# Nanobody variants against a DUF968 domain-containing protein

The target was a DUF968 domain-containing protein from Gammaproteobacteria.

Target sequence: MQGGKAPTAAQRRWHQWLRDQGCACCGMPAEIHHCVGSTGKHRKVWIGQDFTIPLCPRHHRHEASIDKNTAQFVTEYYGSPRDIGRRGMEKLIFAGLVAHYRRMRGELPCSAEVLAAIEDWHR

Starting nanobody, numbered sequentially along the chain: DVQLVESGGGLVQPGGSLRLSCAASGFTSSIHLMGWFRQAPGKEREFIGAIMVRGGITFYAVSVKGRFTISRDNSKNTLYLQMNSLRPEDTAVYYCAAIVYDGGTGSVKKYWGQGTLVTVSS

The predicted pose of the binder on its target:
């Protein structure tokens, strides 16, 4: 593991592939949103560099973004905060992209252990 | 003008199947995301699933994963929701939605259809 903070070669491939898909909200050029922060961990498994989705700067960092105005963001794109919430939306987008990655490449973007930990993770 | 028109709703028995359609017309800007929502009596609108138009990447709520399938026919500009193994709790008005990015203003606009009623009952 590269210092616990830097992504591995496999994680860099995943991130680049995500950017190539475009923003999950609008399709514009995307950067990487770390759903639980880049050093996030669940059940003793590092998930921070794998549990990622592509968001453009507007939807990632700006005033109406997932980080700055979560309730408005969820409501505008994916439904009521009471029903799905930010974390539910993040897991939903991630799962869809993982499935698509598998379809296109014939392999998972990270280990089954990491995917299981992400699936088990909740708010 | 962009219009979304749902069809295919109706009465179906538990365990049955139904396919909803959402015809989109008047699109002059890029549609990024299309999706299905539903609203049962006395409840808030619930997200069902969506498709990113570019790439055909689909997303599903946990409640419908494995039973519902979203697809899109690019040639007809039509979104579909295939619903299998229907249950009484799937009874709701189903709405189609589209998210259009306006590059000129940098804004996102969301469009809704009128809804189509699905009733799952013995």
């Amino acid at each position: 593991m590269q210092g616990g903070k830097a992504p591995t070669a496999a994680q860099r491939r995943w991130h680049q592939w995500l950017r190539d898909q475009g923003c999950a909200c609008c399709g514009m050029p995307a950067e990487i949103h770390h759903c639980v922060g880049s050093t996030g961990k669940h059940r003793k498994v590092w998930i921070g560099q794998d549990f990622t989705i592509p968001l453009c700067p507007r939807h990632h960092r700006h005033e109406a973004s997932i980080d700055k105005n979560t309730a408005q963001f969820v409501t505008e794109y994916y439904g009521s905060p009471r029903d799905i919430g930010r974390r539910g939306m993040e897991k939903l987008i991630f799962a869809g992209l993982v499935a698509h990655y598998r379809r296109m490449r014939g392999e998972l973007p990270c280990s089954a252990e990491v995917l299981a930990a992400i699936e088990d993770w909740h708010r | 003008d962009v219009q979304l028109v749902e069809s295919g709703g109706g009465l179906v028995q538990p365990g049955g199947s139904l396919r909803l359609s959402c015809a989109a017309s008047g699109f002059t800007s890029s549609i990024h995301l299309m999706g299905w929502f539903r609203q049962a009596p006395g409840k808030e609108r619930e997200f069902i699933g969506a498709i990113m138009v570019r790439g055909g990447i689909t997303f599903y709520a946990v409640s419908v994963k494995g039973r519902f399938t979203i697809s899109r026919d690019n040639s007809k500009n039509t979104l579909y929701l295939q619903m299998n193994s229907l249950r009484p709790e799937d009874t709701a008005v189903y709405y189609c939605a589209a998210i259009v990015y306006d590059g000129g203003t940098g804004s996102v606009k969301k469009y809704w259809g009128q809804g189509t009623l699905v009733t799952v009952s013995s």

All structures and the effects of all changes were inferred from computational predictions, not measured.

## 1. His32Ile and Thr58Gln

His32Ile in CDR1 with Thr58Gln in CDR2 gave a predicted regression from the starting design. Binder His32 had hydrogen-bonded to the backbone of target Cys23, Ala24 and Cys26, whereas binder Thr58 only grazed target Gly96. The variant could not be placed reliably. Isoleucine's inability to form side-chain hydrogen bonds was a plausible cause, although neither change was isolated.

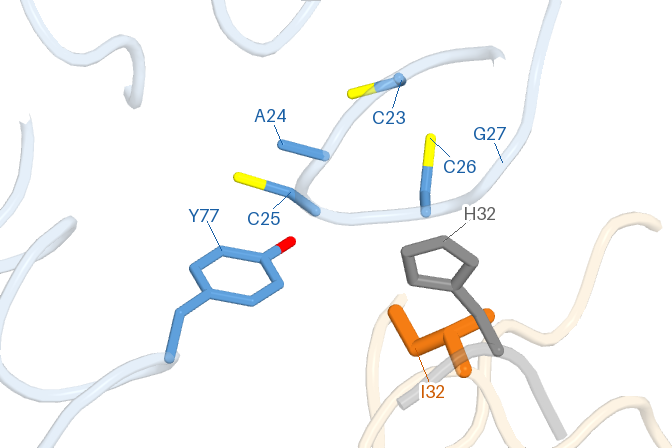
His32Ile near target Cys23 to Gly27, with the old side chain in gray, the new one in orange and target residues in blue. Each close-up shows one of several predicted models, with close polar atoms joined by dashes; only those that persist from model to model count as bonds in the text.

## 2. Arg54Tyr

Set against the working design, still the starting sequence, the CDR2 variant Arg54Tyr was inferior in predicted binding. The arginine had rested against target Gln21 and hydrogen-bonded to its backbone. No dependable complex emerged, but a rigid ring may have been unable to match arginine's flexible reach.

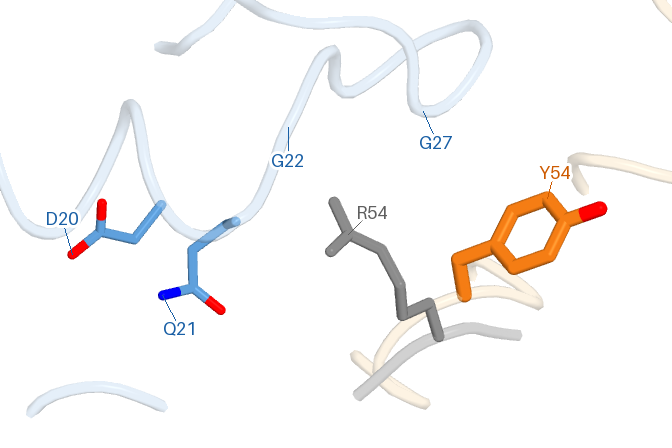
Arg54Tyr beside target Asp20, Gln21, Gly22 and Gly27.

## 3. Arg54Ser and Val108Lys

For modelled binding, Arg54Ser with Val108Lys in CDR3 was harmful. Serine was probably too short to reach the backbone of target Gln21, and lysine put a charge where valine had lain against target Tyr77. The new contacts were uncertain, and either change could have been responsible.

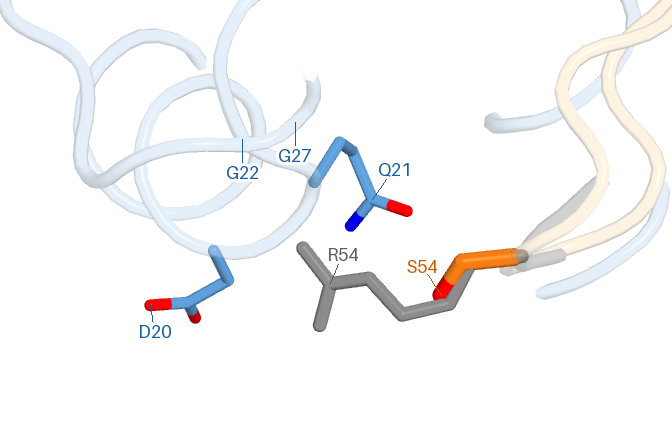
Arg54Ser laid onto the earlier design's pose, near target Asp20, Gln21 and Gly22.

## 4. Ile57Leu

The predicted grip of the CDR2 variant Ile57Leu was looser than that of the working design. Isoleucine had nestled against target Gln21, Leu97 and His100, while the leucine variant had no well-defined placement. Because the side chains are isomers, the result suggested that shape mattered here beyond hydrophobicity.

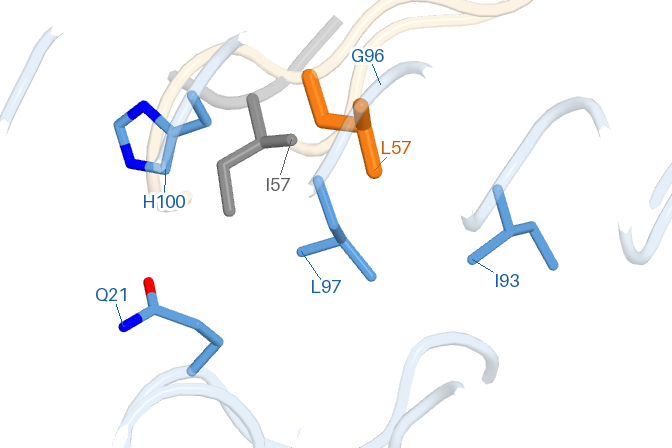
Ile57Leu among target Gln21, Leu97 and His100.

## 5. His32Thr and Ile57Leu

The computed effect of His32Thr with Ile57Leu was a reduction in binding. The bound arrangement was unresolved. Threonine may have fallen short of the target backbone around Ala24 that histidine had reached, but Ile57Leu was already unfavorable alone, so threonine's share was unknown.

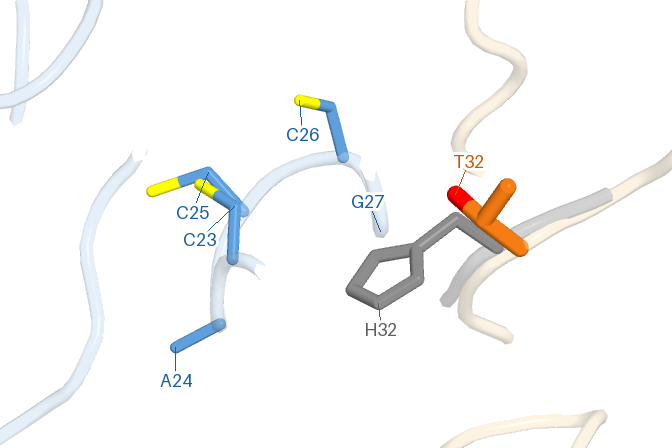
His32Thr superimposed on the earlier design's pose, beside target Cys23 to Gly27.

## 6. Arg54Leu

Arg54Leu seemed to diminish predicted affinity. Leucine offered a nonpolar surface but no side-chain donor for the backbone of target Gln21. That deficit could explain the result, although there was no trustworthy geometry to confirm it.

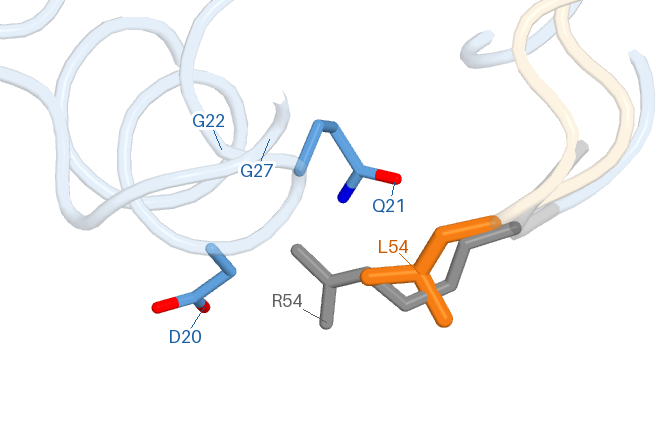
Arg54Leu laid onto the earlier design's pose, near target Asp20, Gln21 and Gly22.

## 7. Ile57Glu

Ile57Glu marked a predicted regression from the working design. Its orientation on the target was uncertain, but a carboxylate would probably be costly to bury beside target Leu97. Like leucine, glutamate also lacked isoleucine's branching close to the backbone.

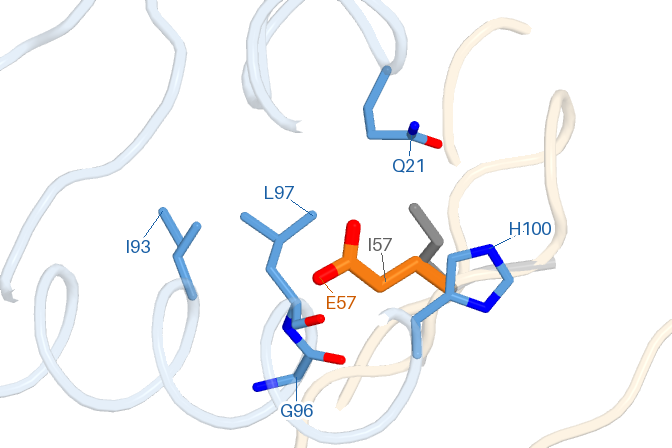
Ile57Glu superimposed on the earlier design's pose, among target Gln21, Leu97 and His100.

## 8. His32Thr and Arg54Ile

Compared with the working design, His32Thr with Arg54Ile showed inferior modelled binding. Both original residues had hydrogen-bonded to the target backbone, within the stretch from Gln21 to Cys26. The shorter replacements may have lost that anchoring, but the complex was poorly defined and their effects were inseparable.

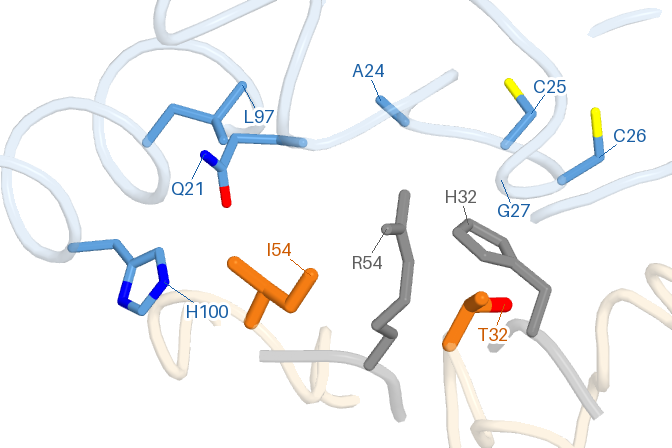
His32Thr and Arg54Ile with target Gln21 and Ala24 to Gly27.

## 9. Gly55Asn

For predicted binding, Gly55Asn in CDR2 was highly beneficial. Glycine had only brushed target His100, whereas asparagine hydrogen-bonded to both the backbone and the side chain of target Gln21. An amide can donate and accept hydrogen bonds, which probably suited this partner. Elsewhere, binder Phe37 lost contact with target Tyr78, and binder Glu46 approached the like-charged target Asp83. This variant became the working design.

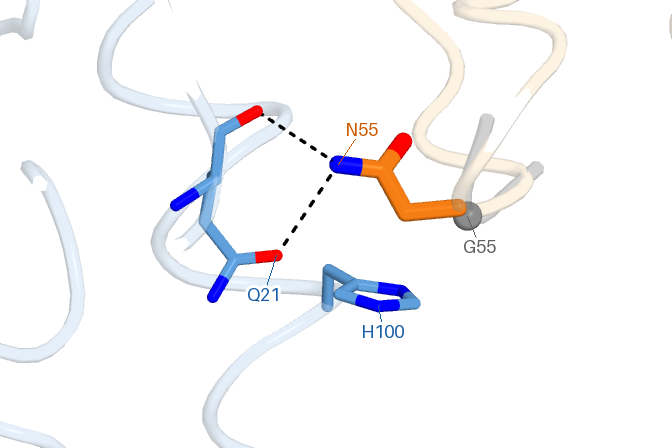
Gly55Asn beside target Gln21 and His100.

## 10. Ser107Trp

With Ser107Trp in CDR3, the modelled grip on the target was looser than before. Serine had made marginal contact with target Arg58, and tryptophan found no consistent partner. Binder Glu44 lost its hydrogen bond to target Ser80, and binder Val108 left target Tyr77. The bulky ring may have shifted the interface, at a cost not offset by binder Phe37 regaining target Tyr78.

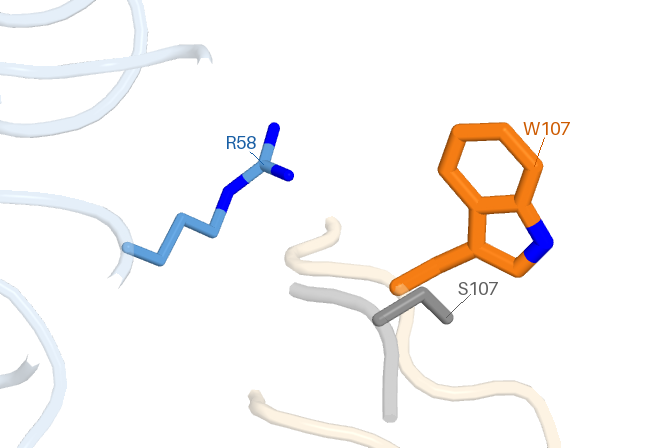
Ser107Trp with target Arg58.

## 11. Gly106Pro and Lys110Ser

Judged against the working design, the effect of Gly106Pro with Lys110Ser, both in CDR3, was a large reduction in predicted binding. The backbone of binder Gly106 had hydrogen-bonded to target Arg58, and binder Lys110 to the backbone of target Glu76. No credible placement was obtained. Proline could have distorted the loop and serine could have lacked reach, but neither was tested alone.

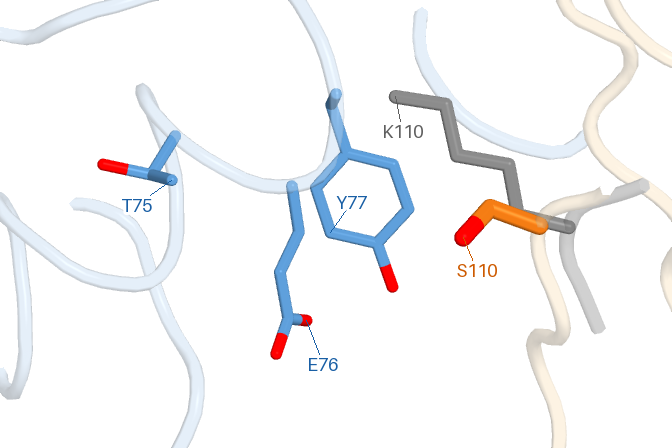
Lys110Ser near target Thr75, Glu76 and Tyr77.

## 12. Val108Asp

Val108Asp appeared to enhance predicted affinity. Aspartate kept valine's contact with target Tyr77, and added hydrogen bonds to target His59 and Tyr77 and a salt bridge to target Arg58. A short acidic side chain seemed to suit these polar neighbors. Binder Tyr101 moved from target Cys26 and Met28 to Arg58, which lost its bond to binder Gly106. The change joined Gly55Asn in the working design.

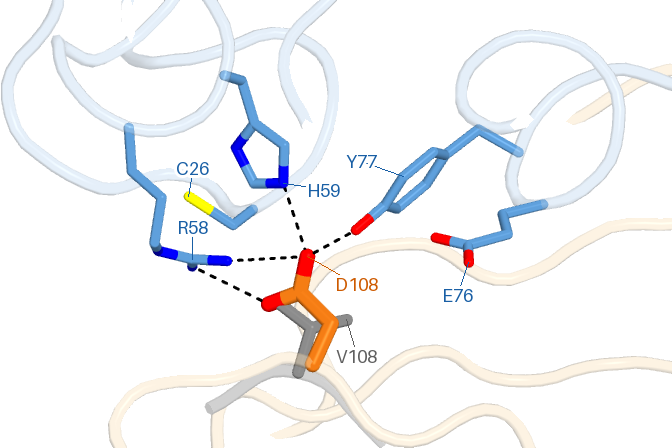
Val108Asp among target Arg58, His59 and Tyr77.

## 13. Leu33Arg and Ile99Tyr

Leu33Arg in CDR1 with Ile99Tyr in CDR3 gave a predicted improvement on the working design. Leucine had only skimmed target Ala24, Cys25 and Tyr78. Arginine lay against target Tyr77 and Tyr78, hydrogen-bonding to Tyr78 and to the backbone of Ala24 and Tyr77. Binder Tyr99 kept isoleucine's contact with target Tyr77 and added a hydrogen bond to the backbone of target Glu76.

These polar contacts apparently outweighed the loss of binder Asp108's links to target Arg58 and His59. Neither change could be credited separately, and both were carried forward.

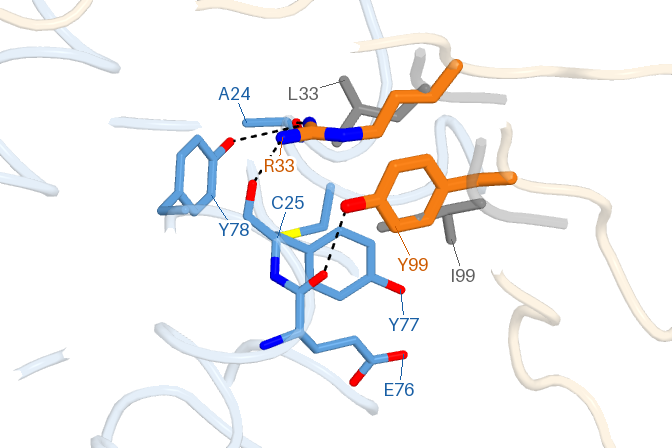
Leu33Arg and Ile99Tyr with target Ala24, Cys25 and Glu76 to Tyr78.

## 14. Ile57Val and Tyr99Ile

Set against the updated working design, Ile57Val with Tyr99Ile was inferior in computed binding. The smaller valine still met target Leu97 and His100 but no longer reached Gln21. Binder Ile99 stayed against target Tyr77 without bonding to the backbone of Glu76, and binder Arg33 lost its hydrogen bonds to target Ala24 and Tyr78. Either change could have contributed, and neither was kept.

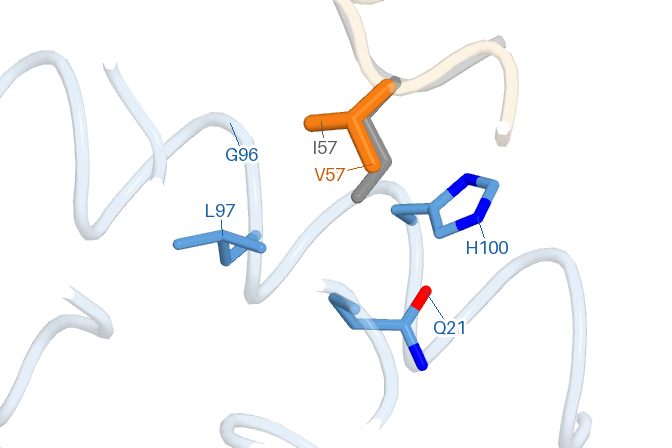
Ile57Val among target Gln21, Gly96, Leu97 and His100.

## 15. Tyr99Trp

For predicted binding, Tyr99Trp was essentially inconsequential. Tryptophan preserved both the contact with target Tyr77 and the hydrogen bond to the backbone of target Glu76, suggesting that either aromatic donor could serve. The working design retained tyrosine.

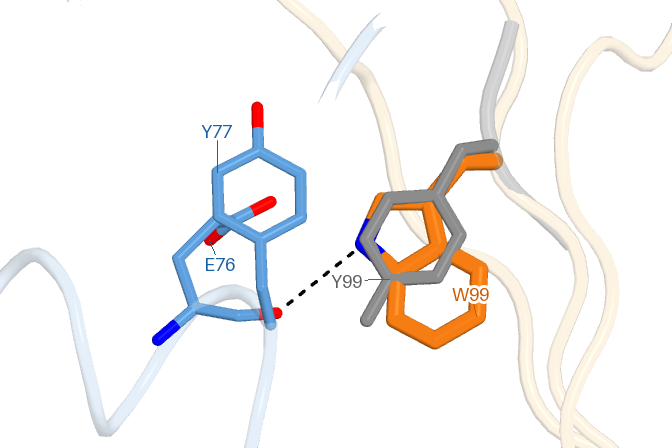
Tyr99Trp beside target Glu76 and Tyr77.

## 16. Arg33Tyr

The Arg33Tyr variant's predicted grip was far looser than before. Tyrosine touched target Cys25 and hydrogen-bonded to target Tyr78, but lacked arginine's bonds to the backbone of target Ala24 and Tyr77 and its close fit against both target tyrosines. Binder Asn55 also lost its bond to the side chain of target Gln21. A restored salt bridge between binder Asp108 and target Arg58 did not compensate. Arginine's length and multiple donors probably linked the target's loop and helix in a way that tyrosine could not.

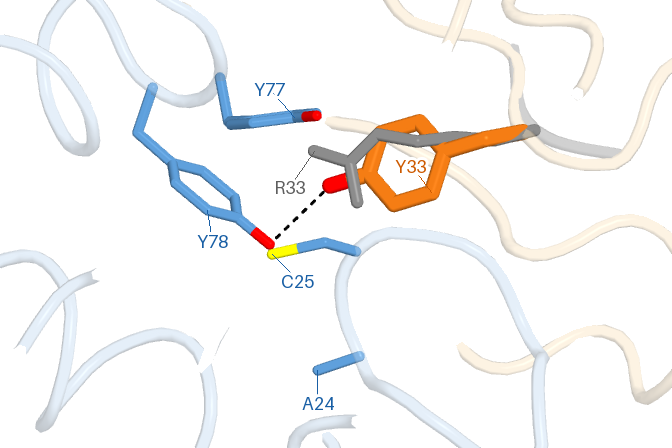
Arg33Tyr with target Ala24, Cys25, Tyr77 and Tyr78.

## Final design and predicted preferences

Design 13 was the best overall, carrying Leu33Arg, Gly55Asn, Ile99Tyr and Val108Asp. Its interface was confidently modelled, and its predicted binding was far better than that of the starting design.

Final sequence: DVQLVESGGGLVQPGGSLRLSCAASGFTSSIHRMGWFRQAPGKEREFIGAIMVRNGITFYAVSVKGRFTISRDNSKNTLYLQMNSLRPEDTAVYYCAAYVYDGGTGSDKKYWGQGTLVTVSS

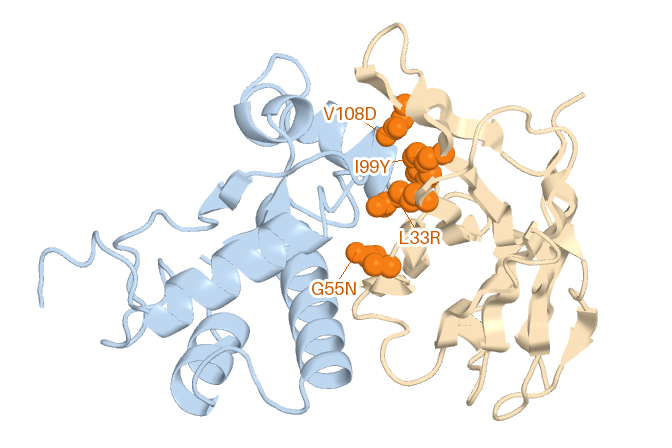
The whole final complex, with the target in pale blue, the binder in pale orange and side chains that differ from the start as orange spheres.

The predictions favored hydrogen-bond donors able to reach the target's backbone. On the binder, these were His32 and Arg54 along target Asp20 to Cys26, Asn55 at target Gln21, Arg33 between target Ala24 and Tyr77, and tyrosine or tryptophan at position 99 beside target Glu76, which binder Lys110 also reached. Aspartate was preferred to valine at binder position 108, where it ultimately bonded to target Tyr77.

Nonpolar contacts came from binder Ile57 and from the unvaried Phe47, Met52 and Phe59, while framework Glu44 paired with target Arg82. The predictions disfavored the tested replacements of binder Arg54 and Ile57, tyrosine at position 33 and tryptophan at position 107. They also argued against altering binder His32, Gly106 or Lys110, although that evidence came only from paired changes.